# Reshaping a minibinder against the acetylase RimI

The starting design was an 87-residue minibinder with its third and fourth helices laid against RimI, the ribosomal protein S18 acetylase, from the Terrabacteria group. All structures and binding effects here were computed, not measured.

Target: MTTEPNTSTGIRFAVPDDAPTAARLQVEFAVEFDSPTPSREVLTPRFRALIADASAFVLFAGAPPEPQGYAVVTLRPTVYCDGPLAVLDELYVGPGLRGAGIGTALLEHAIAEVRRRGGGEMHINVDEDDVDARRFYERQGFVNIEPGTDYRMLCYIREL

Starting binder: GSLYDYSEEEILELLEKLLEYYGVEDKEEIVERAEEVMESSEDAAYAIGVNLYMAKSAVEKSTNEEEAETRFDYAKEVIEEYYEELQ

Structure prediction before any mutation:
């Protein structure tokens, strides 16, 4: 039996012990984009729980402790198909590494895993003014306009 | 349901029509590349198909000309990028 996985892409699943690495990347992401985020100390146990949860997964591009990027996917039931609905909660590639296809590789591996789990649809929320993210997702076939219309689908939130 | 219900052949015909509509040179080469890319990658085939369908839908309804051209450009970019990977 083969003992070596094919590592040509460098994309791999996080395990719970990788939670500190995921937390650090989340803080780096937030700092770069001037966004609020919990501290690494708060994030680490949350990532550990999330990575252990069957309804979620985290991918790294490159190996801990120094991956080049990460993706966070959560899955939930839906009444519209037999398989889960996926949400891509985070996708980040470190500065100086963009344009080398790492984001595309992370996304394609995430899509493949969702398909393997029986999912047929993936959602992502993107700020309207984040033109680079919108370009990236739209080129990959994501849409927020009903075909042939001139209005966008909206995500509304409310704190509870 | 799928956003569109077009076969690969129908997507390639749509690509050819949009290439003519936007006055793009090298139409035959781009269509040949698209065919090869779509056979080799399900992800690329989906990206190409959706972007062309979005472009077509916007053009036909005269609803969002900027979106239509942007989506068409994305389809061309996906074709080129995946084709280079096959080489």

Residues numbered above 100 are the target's, and all others mentioned are the binder's. Helix 3 ran from E108 and R115 along the target loop spanning G141 to G148, while helix 4 faced R135, E138 and R139.

## Round 1: N51D+R71K+E77S

N51 hydrogen-bonded to the backbone of E138 and R139, R71 to that of E138 and F142, and E77 formed salt bridges with R135 and R139. The changes were predicted to compromise affinity severely, and were dropped. No reliable pose emerged, perhaps because aspartate cannot donate hydrogen bonds and lysine lacks arginine's geometry.

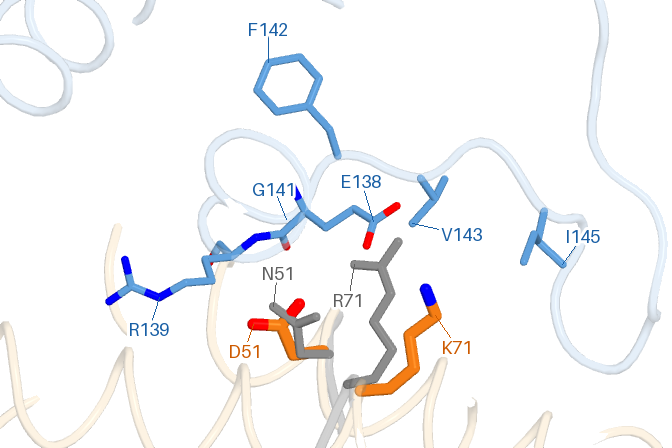
R71K and N51D overlaid on the earlier pose near E138, R139 and F142, with old side chains gray, new ones orange and target residues blue. Each close-up shows one of several predicted models, with close polar atoms joined by dashes; the text follows the consensus of the predictions, so the two can differ.

## Round 2: M54A

M54 lay against V143, I145 and P147. The computed effect of alanine was unfavorable for binding, so methionine stayed. The pose became uncertain; a methyl group was probably too small to cover this hydrophobic patch.

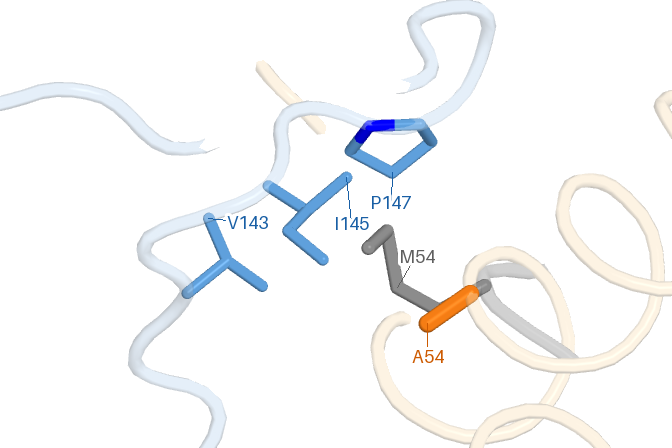
M54A beside V143, I145 and P147.

## Round 3: K61S

K61 rested on G148. Carrying serine, the binder was expected to attach more firmly, and this became the running best. S61 kept the contact and added a hydrogen bond to the G148 backbone. Glycine leaves its main chain accessible, which likely suited a short polar partner.

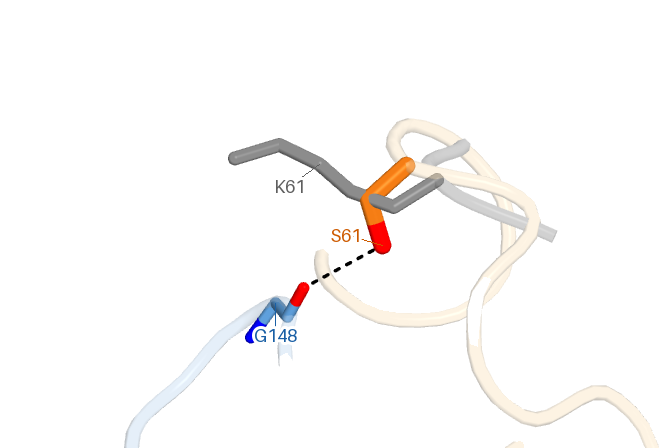
K61S beside G148.

## Round 4: Y53H

Y53 packed against P147. The model gave impaired binding, so tyrosine was retained. Histidine still touched the proline, but packing was lost between S61 and G148, T63 and T149, and V78 and R139. The larger ring may have helped seat the whole binder.

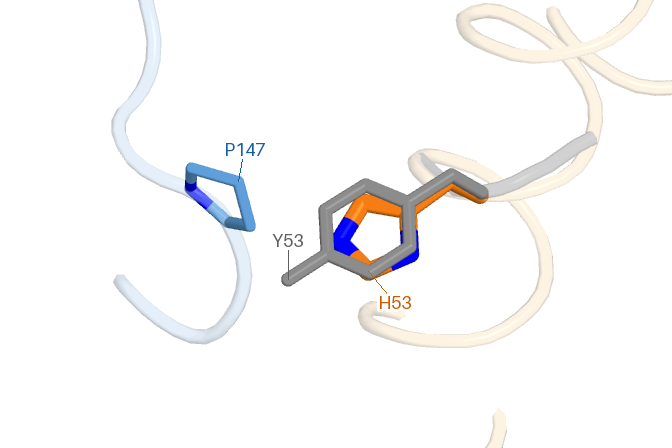
Y53H beside P147.

## Round 5: N64T+R71H+V78Y

N64 touched D150, R71 held the backbone of E138 and F142, and V78 leaned on R139. In the model, the changes left the binder far worse at binding, and were discarded. There was no dependable pose. Histidine may have fallen short of arginine's partners, though its effect was not isolated.

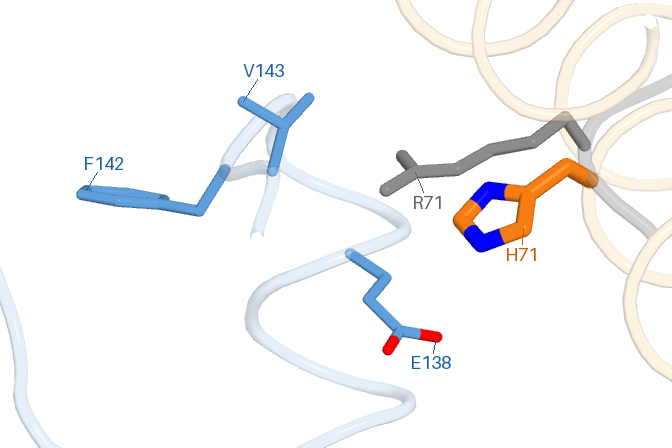
R71H near E138, F142 and V143.

## Round 6: L3I+Y46S+A47I

L3 contacted V143 and P147, Y46 covered G141, and A47 sat against Q140. The predicted effect on affinity was strongly detrimental, and the running best stood. The variant could not be placed with confidence; possibly isoleucine crowded a space that fitted alanine.

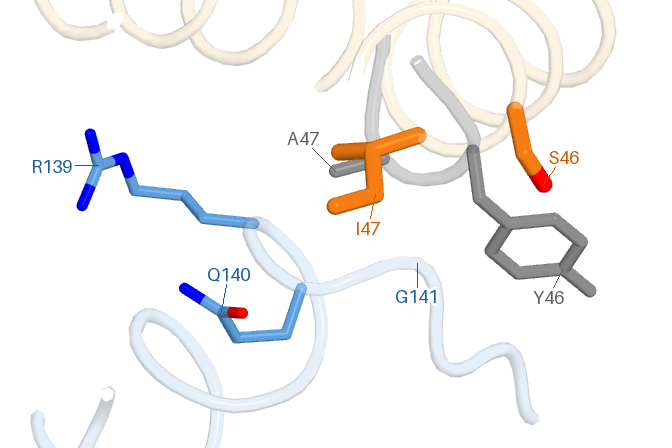
A47I and Y46S near Q140 and G141.

## Round 7: M54F+T63Y+V78N

M54 covered the hydrophobic patch, T63 bonded to the G148 backbone and touched T149, and V78 met R139. This set sharply compromised computed affinity and was dropped. With the pose unresolved, crowding of the target loop by the new rings was only a guess.

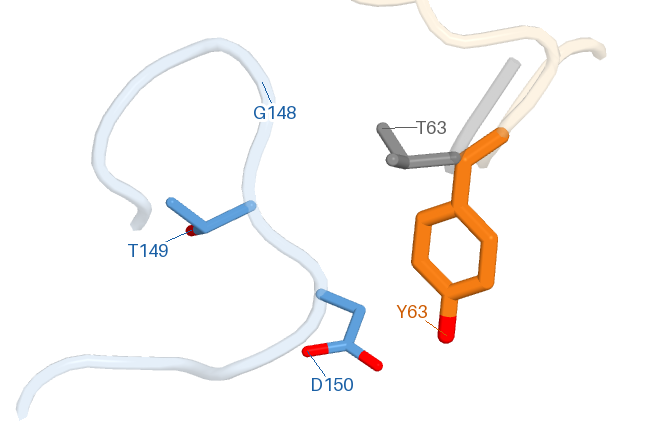
T63Y near G148, T149 and D150.

## Round 8: Y53R+E77D+Y82I

Y53 lay on P147, E77 paired with R135 and R139, and Y82 hydrogen-bonded to E108. The prediction was highly unfavorable for binding, so none was kept. No clear pose remained. Removing the tyrosines and shortening the acid could have weakened both helices' hold at once.

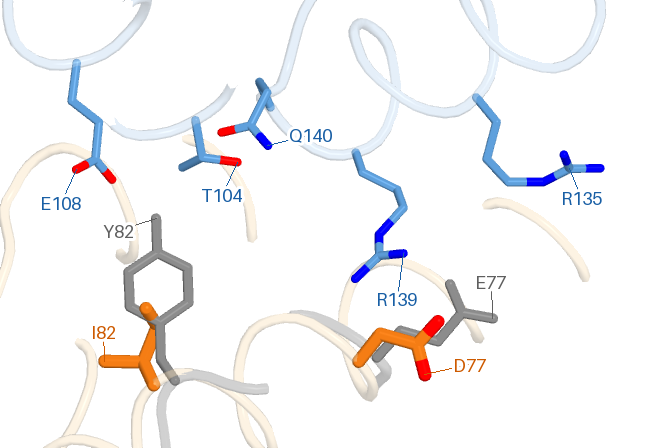
E77D and Y82I near E108, R135 and R139.

## Round 9: Y46Q+N64H+R71Y

Y46 touched G141, N64 touched D150, and R71 bonded to E138 and F142. With these changes, the binder was expected to attach far less firmly, and the running best stood.

Q46 gained a hydrogen bond to R115, and H64 bonded to the D150 backbone and packed against I145. However, Y71 only grazed E138 and I145, N51 lost its bond to R139, and Y53 and S57 came off P147. The new bonds apparently could not repay those central losses.

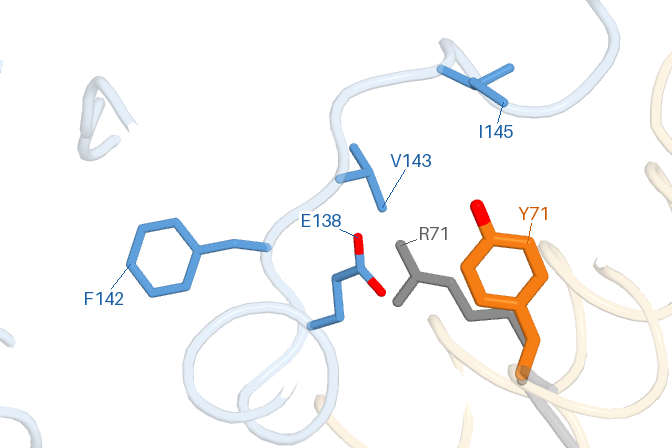
R71Y near E138, F142 and I145.

## Round 10: L3A+D43F+T63I

L3 met V143 and P147, and T63 met G148 and T149. D43 formed a salt bridge with R115 but sat against the like-charged E108. The model gave improved binding, and all three changes joined K61S in the running best.

F43 packed against L107, E108, I111 and Q140. I63 gave up the backbone bond and lay on T149 and D150, A3 made no lasting contact, and Y46 left G141. Replacing charge repulsion with hydrophobic packing was a plausible benefit, but no change was tested alone.

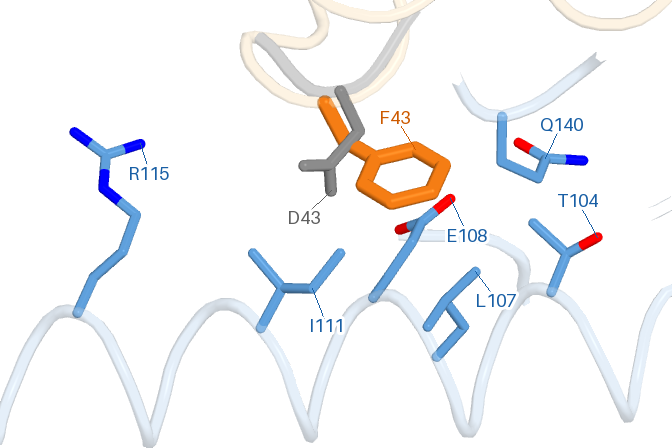
D43F among L107, E108, I111, R115 and Q140.

## Round 11: Y74R

Y74 lay across R135, E138 and R139. In the model, arginine left the binder much worse at binding, so tyrosine stayed. No trustworthy pose was found. The change probably both removed ring packing and pushed a positive charge toward the target's arginines.

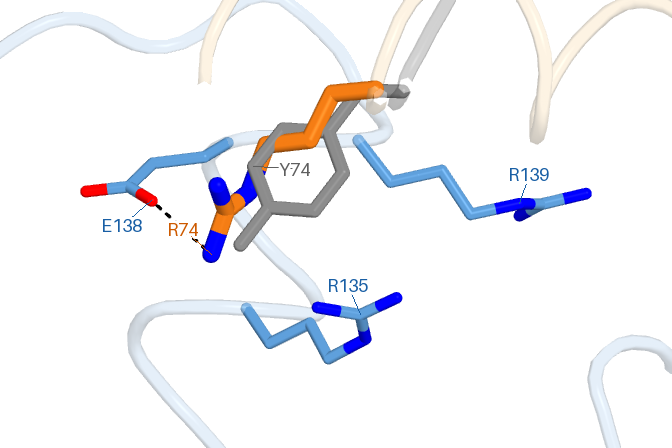
Y74R beside R135, E138 and R139.

## Round 12: S2L

S2 had no persistent contact with the target. Essentially no effect on affinity was predicted, and the change was not kept. Leucine found no partner either, presumably because this position lay outside the interface.

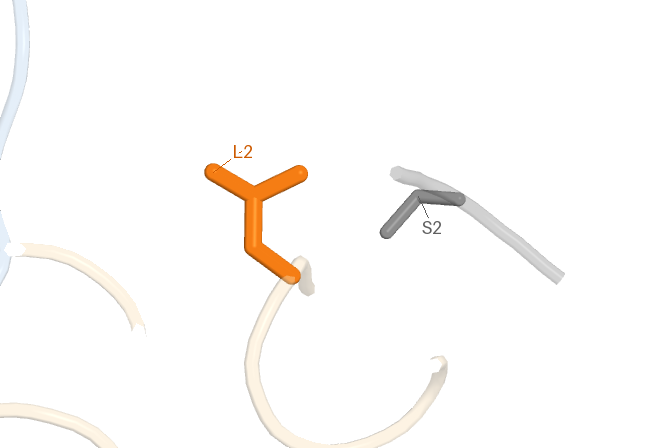
S2L with the old binder overlaid on the new pose, and no target residue near enough to draw.

## Round 13: E42Y+N51Q+Y74G

E42 paired with R115, N51 bonded to the E138 and R139 backbone, and Y74 covered those residues and R135. The changes were predicted to compromise affinity badly, and were discarded. The pose was undetermined. Glycine would remove ring packing and might loosen helix 4, but either other change could also have hurt.

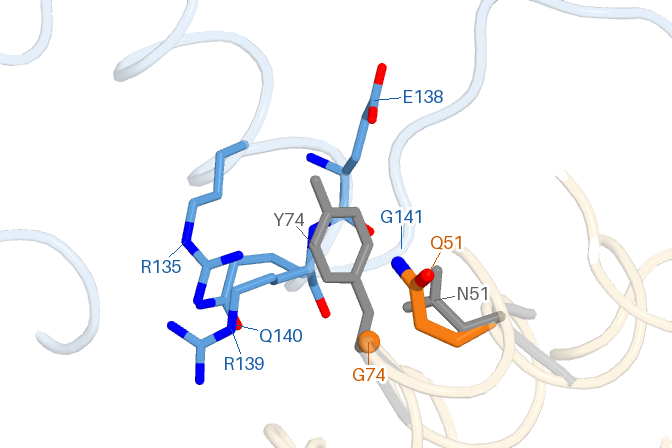
N51Q and Y74G overlaid on the earlier pose near R135, E138 and R139.

## Round 14: V78T

V78 rested against R139. The computed effect was roughly neutral for binding, and valine stayed. Threonine only brushed R139, S61 lost its hold on G148, and Y82 lost its bond to E108. The contacts did not explain why this cost so little.

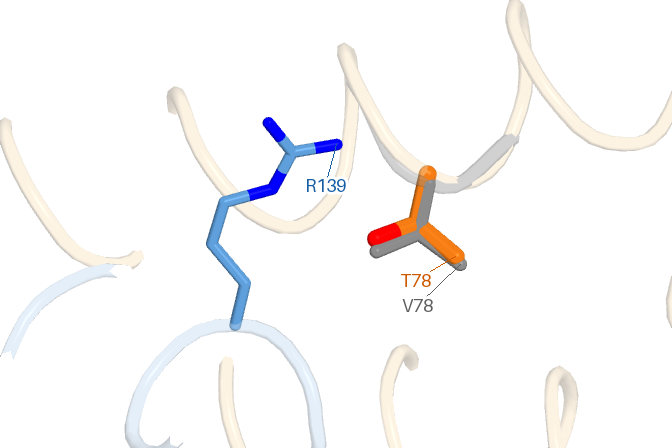
V78T beside R139.

## Round 15: N51S+M54I+E77Q

N51 held the E138 and R139 backbone, M54 covered the hydrophobic patch, and E77 bridged R135 and R139. The variant was expected to attach much less firmly and was set aside. It had no convincing pose; serine's shorter reach and the lost negative charge may both have contributed.

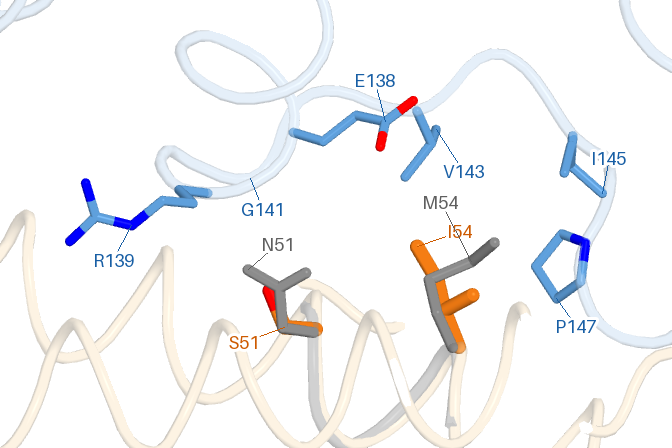
M54I and N51S overlaid on the earlier pose near E138, R139, V143, I145 and P147.

## Round 16: N64Q+E77Q+E81Y

N64 by now only skimmed I145, T149 and D150, while E77 paired with R135 and R139, and E81 with R139. Modelled binding was impaired, and the running best stood.

Q77 still touched R139, but Y81 merely grazed G101 and T104, as Q64 did I145. Elsewhere contacts shuffled, with S57 replacing S61 on the G148 backbone. Losing the salt bridges was the likeliest cost.

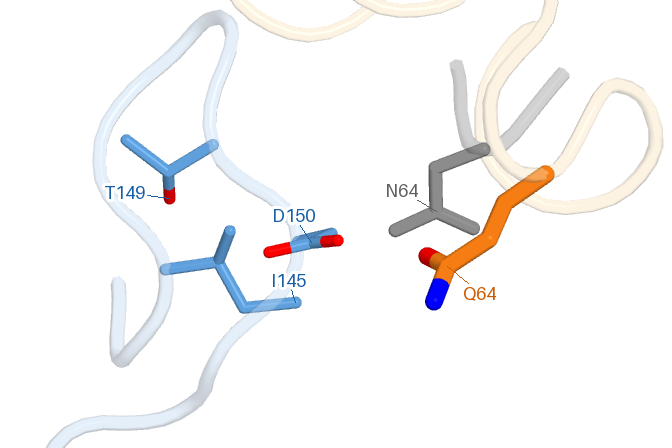
N64Q near I145, T149 and D150.

## Round 17: A3K+M54V+A58N

A3 had no stable partner, M54 lay on V143, I145 and P147, and A58 hardly reached G148. In the model, the changes left the binder better at binding, and all entered the running best.

K3 formed a salt bridge with E146, and N58 hydrogen-bonded to the backbone of G148 and T149. V54 touched the hydrophobic patch only lightly, so the new polar contacts may have outweighed a loss of packing.

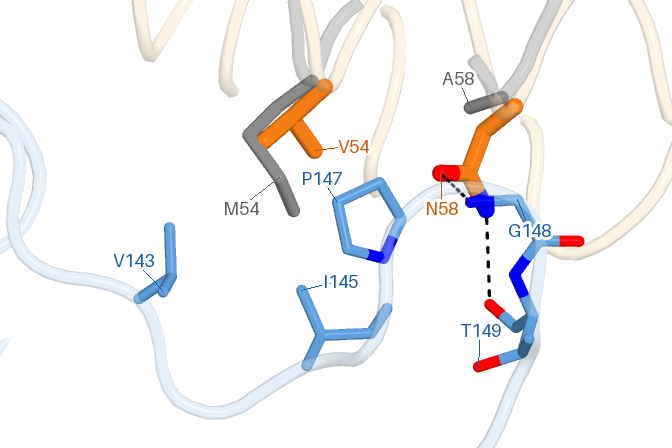
M54V and A58N near V143, I145, P147, G148 and T149.

## Round 18: F43D+E67Y+R71M

F43 covered L107, E108, I111 and Q140. E67 touched I145 and paired with R152, close to the like-charged E138, and R71 bonded to E138 and F142. The predicted effect on affinity was severely detrimental, and nothing was kept.

D43 regained R115 but again faced E108's charge, Y67 kept only I145, and M71 scarcely met E138. N51 also lost R139, and N58 lost G148. Lost packing and lost polar bonds probably acted together.

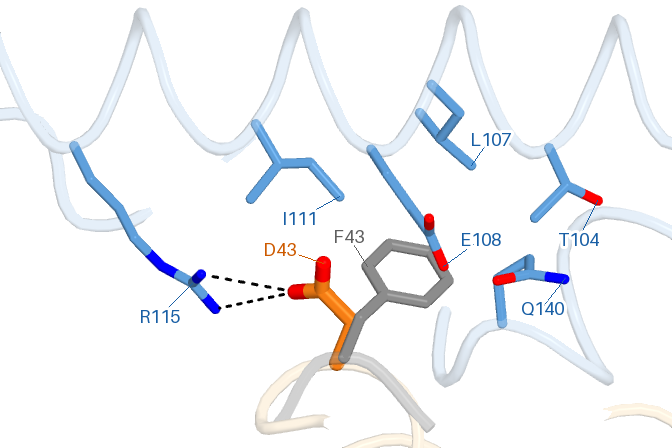
F43D among L107, E108, I111, R115 and Q140.

## The final design

The best design came from round 17 and carried L3K+D43F+M54V+A58N+K61S+T63I relative to the start. Its predicted binding was far better than the starting design's, and its interface was modelled with confidence.

Final binder: GSKYDYSEEEILELLEKLLEYYGVEDKEEIVERAEEVMESSEFAAYAIGVNLYVAKSNVESSINEEEAETRFDYAKEVIEEYYEELQ

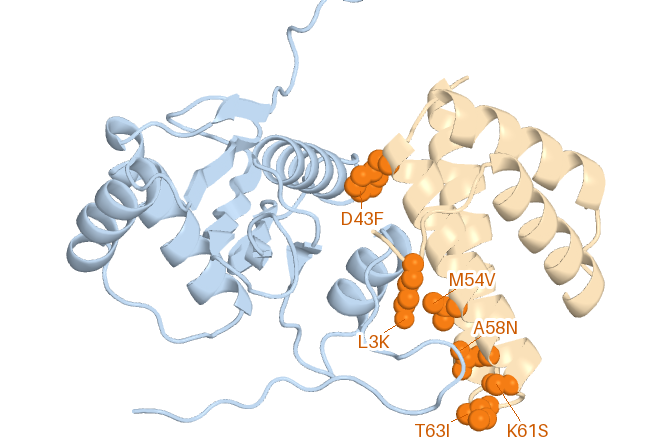
The final complex, with the target pale blue, the binder pale orange and side chains that differ from the start as orange spheres.

## What RimI wants from a binder

The predictions favored side chains that hydrogen-bond to the target's backbone: N51 and R71 around E138, R139 and F142, and short polar residues at 58 and 61 against G148 and T149. Of these, only serine at 61 was tested alone. Every variant replacing N51 or R71 fared far worse, though always alongside other changes.

They also favored tyrosine at 53 against P147 and at 74 across R135, E138 and R139, with glutamates at 77 and 81 answering those arginines. Phenylalanine at 43 by L107 and I111, isoleucine at 63 and lysine at 3 opposite E146 all belonged to favorable combinations. Position 54 accepted methionine or, with accompanying changes, valine.

The predictions argued against alanine at 54, histidine at 53 and arginine at 74 and, less directly, against extra bulk at 47 or neutralizing the acids at 77 and 81.